# Nanobody design against a Streptomyces SAV-6107-like HEPN domain protein

The target was a SAV-6107-like HEPN domain-containing protein from *Streptomyces*, possibly just one domain of it.

Target sequence: MRAEAPVHRWPDVGRMVDWRSADALVLTADSVLNRAVEAPPARELVEERSRRLRRGLGEWCEVFAGATHPGARALVRAGRRRVSRPEGGGGEENAWLVLRQVAALVRGFHDLAVRLRGHEGAESP

Starting nanobody (VHH): QVQLQESGGGLVQAGGSLRLSCAASGSISDNPRFTWYRQAPGKQREWVATMKGFFLLKYASSVEGRFTLSRDNAKNTVYLQMNSLKPEDTAVYYCNLENNGEDYWGQGTQVTVSS

Predicted structure:
């Protein structure tokens, strides 16, 4: 009987992710998110954090690119949008607010990946 | 300037394991890209595995499930753990580091897998 195929496909995060580096990146995301929204840091720090977090966000999008779960697909779509958009778009975009959105996505991907790492029974090739 | 030193190669029986190290020294950017390649006699160099910067690890299909990358950022060293080795894994293994648009290569380390 071949009808037992899994409902959703998930990446093998144990093999695809260097967890020491992923954990370090999420600490950067947390430092952005823990800062008050009305108190942006210096412009150069916003730019530096944005480069790091966008690069890491792009890697998360690659990790989850083949996932079929709707929540994971939504994260990938949102992540790809933020990775592809230049900072400092029209006057409506605030680089600090965009950085916070990027950080939230990095945190969201990290949380999802940690859950997969902890749920060995959820894996099904 | 960056210098790379591979180590950990040797002779091993089929089914055995080896751990290769690639130690980088010099002025290295945060989270550089590390790539392992291998070249068997008379063949073109082939890609084995890449650490793409922050945390993403990729493997050639021929080594998937058997080889594992890891990193020690404090030592600027990347490791390639090679398990379930086969004679077809016999090759000189080279470490490549991409740093600020520049490619650096080690001298290679010989891995020989006997049946």

The site spanned the target's Arg15 to Leu25, part helix and part loop, and a helical stretch from Arg52 to Val63. Nanobody residues are numbered sequentially along the chain, not by an antibody scheme. All structures and binding effects here were computed, not measured.

At the start, the nanobody's CDR2 loop lay across both stretches, while CDR1 reached the target's Arg52 and Arg55. Each round edited the baseline, meaning the best design so far, and was compared with it.

## The CDR2 tip

Round 1 tried Lys52→Tyr + Phe55→Lys + Leu56→Met + Leu57→Glu, for which we'd expect binding to be far weaker than the baseline's. No reliable complex emerged. The edits removed Lys52's salt bridge to target Glu62 and put charges where Phe55 and Leu57 had covered largely nonpolar surface, though none could be blamed individually.

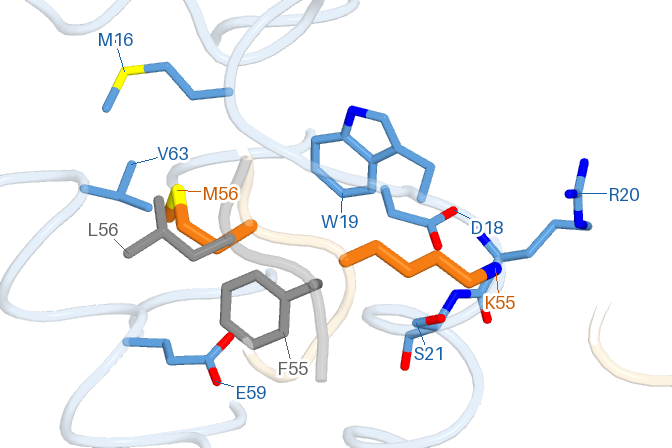
Phe55→Lys and Leu56→Met overlaid on the baseline pose near target Met16, Asp18 and Glu59, with old side chains gray, new ones orange and target residues blue. The close-ups each come from a single predicted structure, whose polar contacts are dashed; a bond that most other predictions lack is treated as absent in the text.

In round 2's Phe54→Val variant, predicted recognition of the target was better. Valine kept the backbone hydrogen bonds to target Ser21 and Glu59 and the packing against Leu25, Arg55 and Gly56, while trading contact with Arg52 for Glu59. In CDR1, Asp30 lost its salt bridge to target Arg52, pairing with Arg55 instead, and Asn31 went from hydrogen bonding with Arg55 to resting against it. The compact side chain may have let the loop sit more snugly on the helix. This became the baseline.

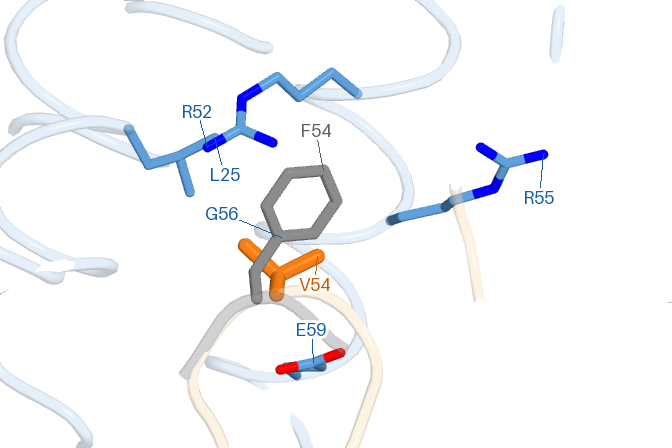
Phe54→Val among target Leu25, Arg52, Arg55, Gly56 and Glu59.

Round 3 tested Phe55→Tyr, and the variant's modelled grip was far looser than before. Phe55 occupied a pocket formed by target Val17, Asp18, Ser21, Ala22, Leu25, Gly56, Glu59 and Trp60. Tyrosine kept those contacts and added hydrogen bonds to Gly56 and Trp60, but the nanobody's Gly53 lost its bond to target Glu59, and Leu56 left target Met16. Burying a hydroxyl in a close-fitting pocket may have cost more than the new bonds repaid.

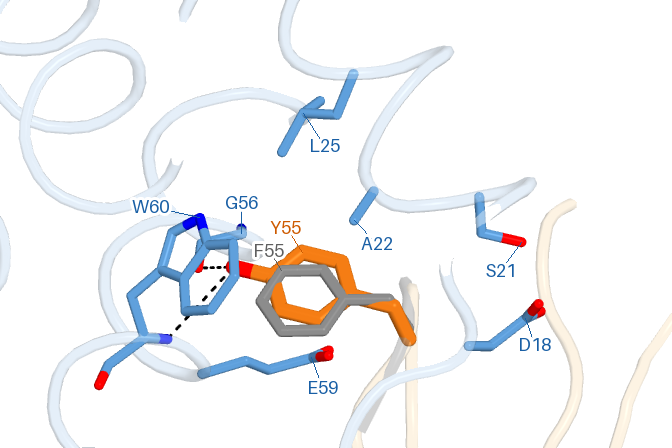
Phe55→Tyr with target Ala22, Leu25, Gly56 and Trp60.

## CDR1 and the flanks of CDR2

In round 4, Asn31→Thr + Leu57→Trp made for a worse predicted binder. Thr31 hydrogen bonded to target Arg55. Trp57 retained the backbone pairing with target Met16 but no longer nestled against Met16 and Val17, and the nanobody's Val54 lost its bond to target Ser21. The indole may have been too bulky for that surface, although the edits were not separated.

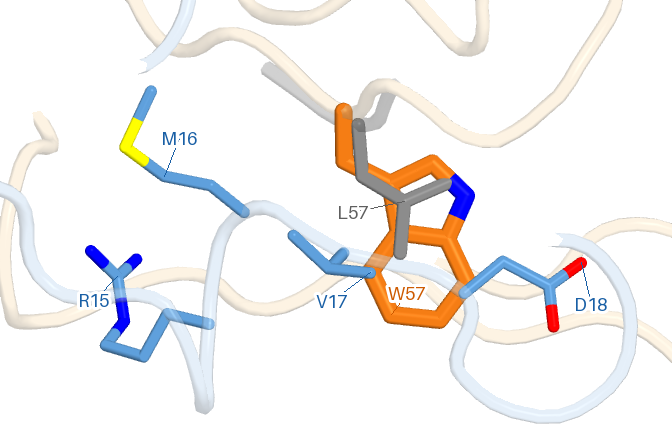
Leu57→Trp beside target Arg15, Met16, Val17 and Asp18.

Round 5 brought Lys52→Gln + Phe55→Tyr, and computed binding was sharply down. Neutral Gln52 leaned on target Glu59 and gave up the salt bridge to Glu62. Tyr55 again bonded to target Gly56 and Trp60, this time losing touch with Leu25. Since tyrosine alone had fared so poorly, the cost of losing the lysine remained unclear.

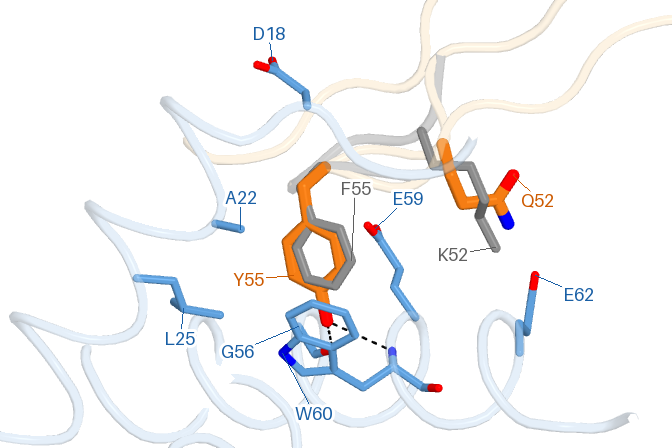
Phe55→Tyr and Lys52→Gln near target Gly56, Glu59, Trp60 and Glu62.

With round 6's Asp30→Tyr + Lys52→Arg + Val54→Gln + Phe55→Tyr, predicted binding worsened greatly. The nanobody could not be placed with confidence. Arg52 preserved the nanobody's positive charge there, but Tyr30 could not replace the salt bridge to target Arg55, and Gln54 put a polar group where valine had met target Leu25. Tyr55 might have been enough to explain the drop.

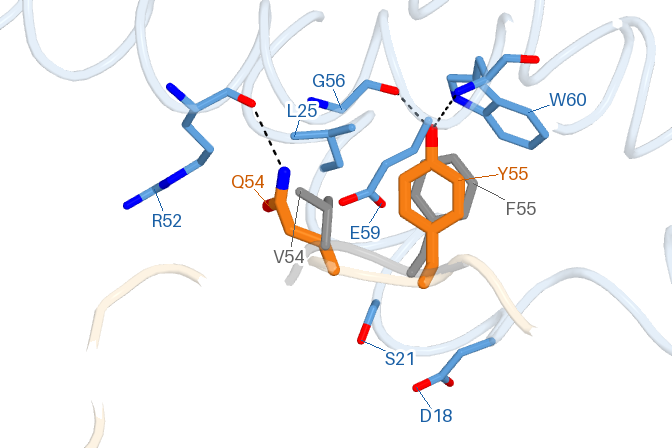
Phe55→Tyr and Val54→Gln near target Ser21, Leu25, Gly56 and Trp60.

## The surface around target Met16

Round 7 tried Leu56→Asn, for which we'd expect much weaker binding than the baseline's. Leucine had lain across target Met16, Glu59 and Glu62. Asparagine kept the backbone bond to Glu59, touched Val63 and hydrogen bonded to Glu62, but left Met16. The nanobody's Lys58 also lost its salt bridge to Glu62. A polar contact was apparently poor compensation for nonpolar cover and a charge pair.

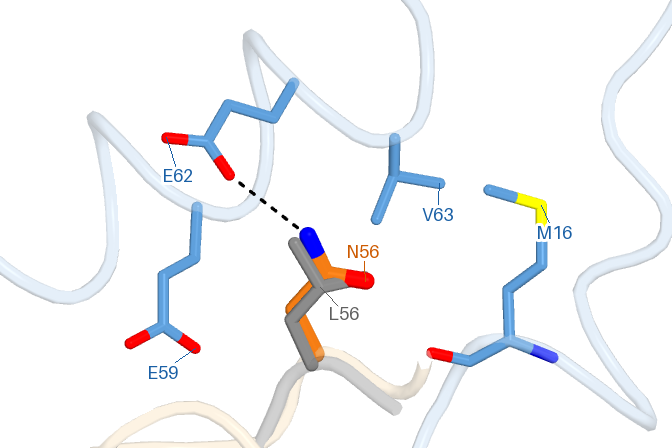
Leu56→Asn among target Met16, Glu59, Glu62 and Val63.

In round 8's Phe55→Tyr + Leu57→Lys variant, modelled recognition was far poorer. Lys57 reproduced leucine's contacts with target Met16, Val17 and Asp18, presumably through its aliphatic stem, while Tyr55 bonded to target Gly56 and Trp60 as before. The contacts alone did not explain the drop. Round 3 pointed to tyrosine, leaving lysine's own effect unresolved.

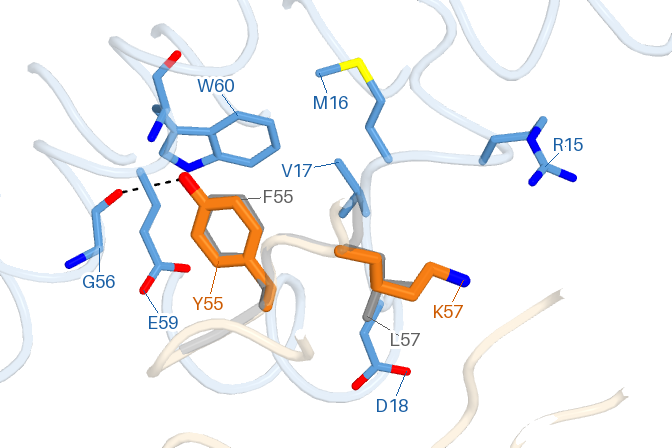
Phe55→Tyr and Leu57→Lys with target Met16, Val17, Asp18 and Trp60.

Round 9 combined Asp30→Ser + Asn31→Ser + Leu56→Gly + Leu57→Gln, and the predicted grip was much looser. No dependable binding geometry was found. The serines shortened the CDR1 side chains facing target Arg55 and removed a charge, while both leucines on target Met16 disappeared. Glycine could also have made CDR2 more flexible.

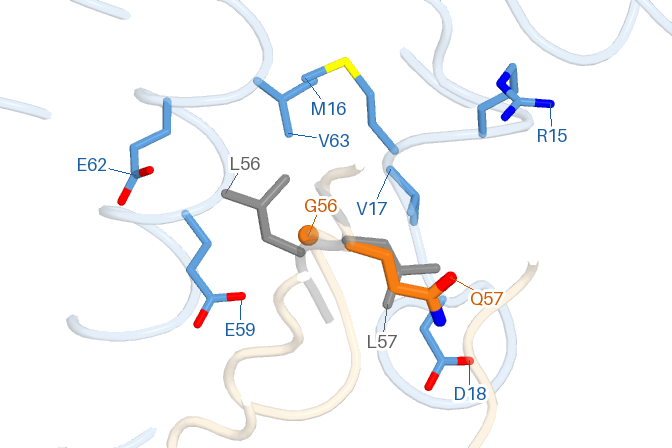
Leu56→Gly and Leu57→Gln overlaid on the baseline pose near target Met16, Val17, Glu59 and Glu62.

Round 10's Leu56→Asn + Leu57→Tyr made for a far worse binder in the predictions. Its position on the target was uncertain. Asn56 had already been costly alone, and an aromatic ring in place of the leucine on target Met16 and Val17 did not rescue it.

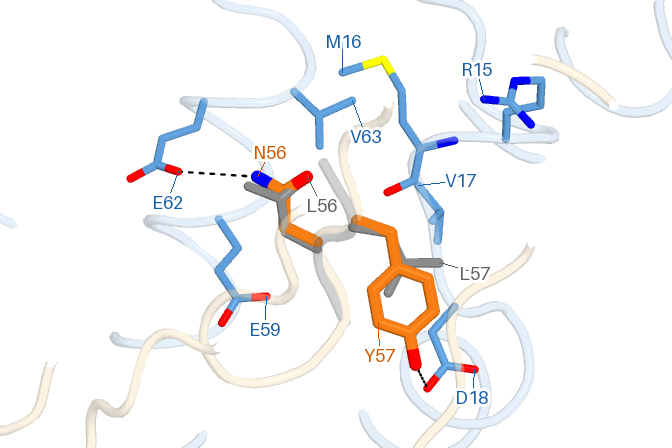
Leu57→Tyr and Leu56→Asn near target Met16, Val17, Asp18 and Glu62.

## The groove between target Leu25 and Glu59

For round 11's Val54→Phe + Leu56→Ile, computed binding was down. Phe54 reached target Arg52 but not Leu25, and Ile56 exchanged target Met16 for Val63. The nanobody's Phe55 lost contact with target Ser21 and Leu25, and Gly53 lost its bond to Glu59. As in round 2, the larger ring at 54 seemed to seat the loop less well, though isoleucine may have contributed.

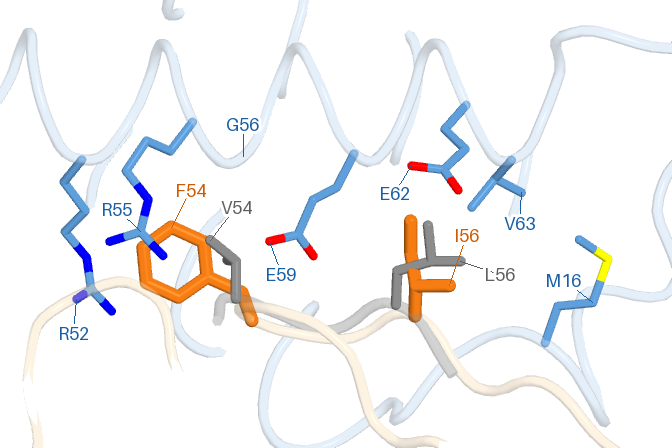
Val54→Phe and Leu56→Ile with target Met16, Arg52, Glu59 and Val63.

With Lys52→Tyr + Phe55→Ser in round 12, predicted binding worsened severely. The variant yielded no convincing complex. Serine was too small to fill the pocket beside target Trp60, and tyrosine lacked the charge to pair with target Glu62. Either loss could have mattered.

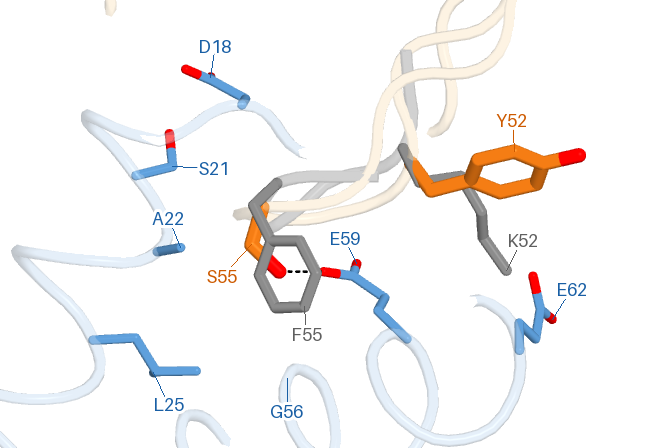
Phe55→Ser and Lys52→Tyr near target Ala22, Leu25, Glu59 and Glu62.

Round 13 tested Val54→Leu, for which we'd expect weaker binding than the baseline's. Leucine kept the backbone bonds to target Ser21 and Glu59 and still touched Leu25 and Arg55, but its packing against Gly56 and Glu59 was gone. Neighboring Gly53 again lost its bond to Glu59. Together with the phenylalanine results, this suggested that a short side chain fitted better than a larger hydrophobe.

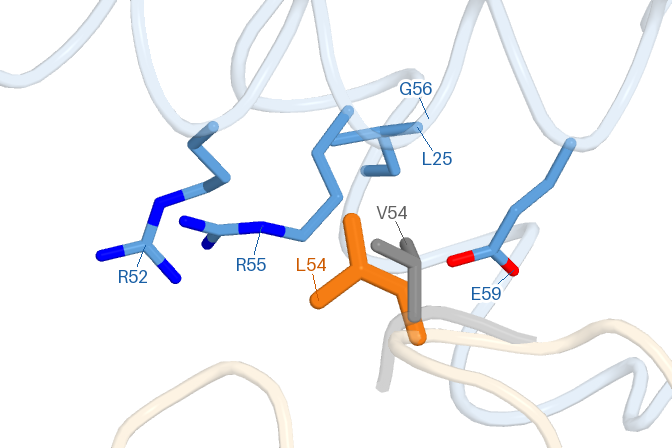
Val54→Leu among target Leu25, Arg55, Gly56 and Glu59.

## The charged rim

In round 14's Asp30→Pro + Gly53→Glu variant, predicted recognition was better. Pro30 gave up the salt bridge to target Arg55 and made no lasting contact. Glu53 packed against that arginine and kept the backbone bond to target Glu59, despite bringing like charges close together. The new packing or stiffer loops might have helped, but neither edit was tested alone. Both were carried into the baseline.

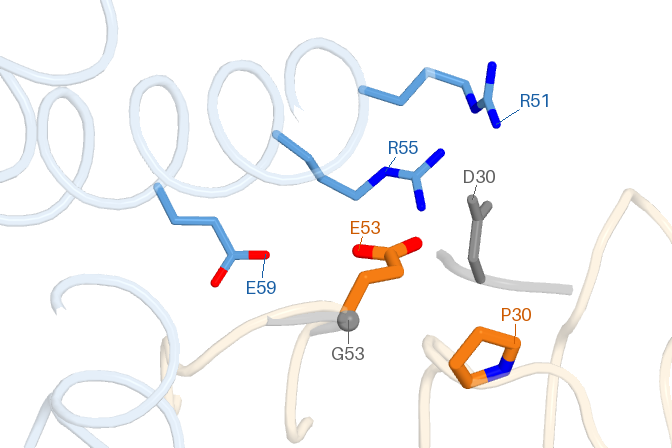
Gly53→Glu and Asp30→Pro near target Arg51, Arg55 and Glu59.

Round 15 tried Asn31→Phe + Glu53→Asn + Val54→Lys + Leu56→Ser, and the modelled grip was far looser than before. No trustworthy arrangement emerged. Asn31 had only grazed the target, but the other edits replaced residues that packed on target Arg55, Leu25 and Met16. Long, charged Lys54 and small, polar Ser56 were plausible culprits.

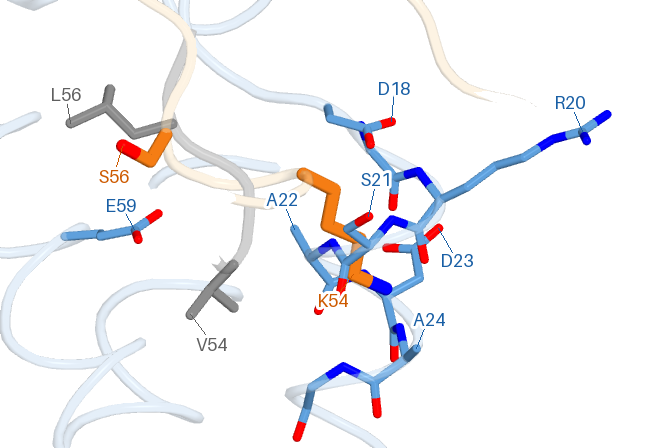
Val54→Lys and Leu56→Ser overlaid on the baseline pose near target Asp18, Ser21, Leu25 and Glu59.

In round 16, Asn31→Asp + Asn100→Gly + Glu102→Arg + Asp103→Gln made for a better predicted binder. Where asparagine had merely brushed target Arg52 and Arg55, Asp31 formed salt bridges to both and packed against Arg55. The edited CDR3 positions had no persistent target contact before or after. Charge pairing in CDR1 was the likeliest explanation, though an indirect CDR3 effect could not be excluded. All four edits joined the baseline.

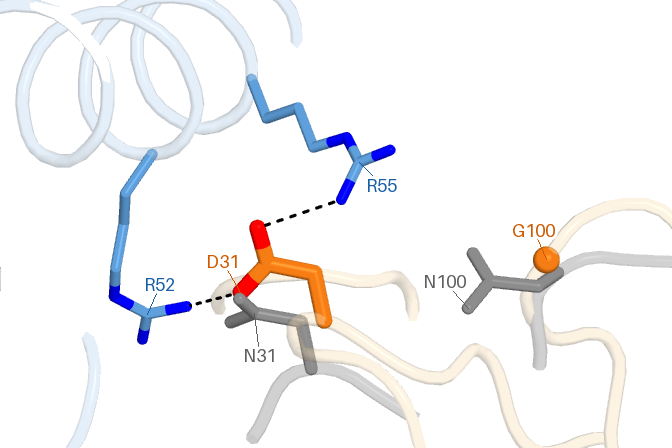
Asn31→Asp and Asn100→Gly, shown with target Arg52 and Arg55.

For round 17's Pro30→Asp + Lys52→Ile, computed binding was down. Asp30 did not recover its former salt bridge and instead sat near the like-charged target Glu48. Ile52 still packed on target Glu59 but could not pair with Glu62. Both changes looked electrostatically unfavorable, and their shares were unknown.

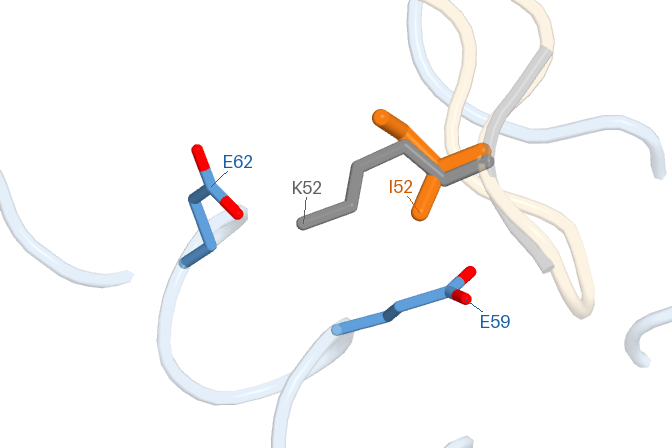
Lys52→Ile beside target Glu59 and Glu62.

## What the target wants from a binder

The best design came from round 16 and carried Asp30→Pro + Asn31→Asp + Gly53→Glu + Phe54→Val + Asn100→Gly + Glu102→Arg + Asp103→Gln. It was predicted to bind far better than the starting nanobody, with a confidently modelled interface.

Final sequence: QVQLQESGGGLVQAGGSLRLSCAASGSISPDPRFTWYRQAPGKQREWVATMKEVFLLKYASSVEGRFTLSRDNAKNTVYLQMNSLKPEDTAVYYCNLENGGRQYWGQGTQVTVSS

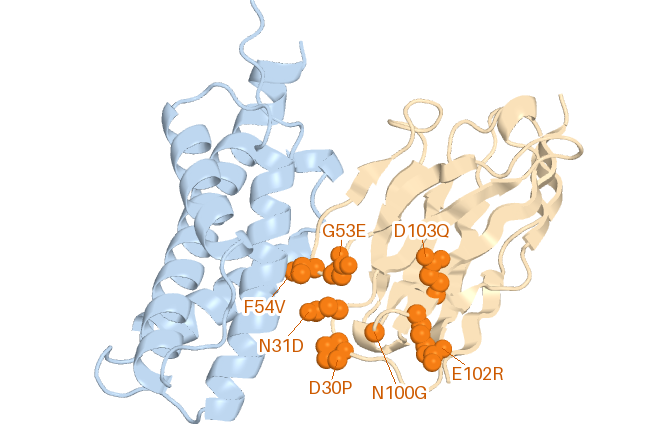
The final complex, with the target pale blue, the nanobody pale orange and side chains that differ from the start as orange spheres.

The predictions favored a nonpolar CDR2 core: compact Val54 against target Leu25 and Gly56, Phe55 in the pocket beside target Trp60, and Leu56 and Leu57 over target Met16. Backbone hydrogen bonds held this core in place, from nanobody residues 53 to 56 to target Glu59, and from 55 and 57 to target Asp18 and Met16.

Around the core, the favored design matched the target's charges. Asp31 met target Arg52 and Arg55, Lys52 and Lys58 met target Glu62, and the framework's Glu64 and Arg71 met target Arg15 and Asp18, respectively. These pairings were not tested individually.

The clearest things to avoid, according to the predictions, were tyrosine at 55, asparagine at 56, and leucine or phenylalanine at 54. Replacing Lys52 or Leu57 also went with poorer predicted binding, though always alongside other edits. Added hydrogen bonds did not make up for disturbing the fit of the nonpolar core.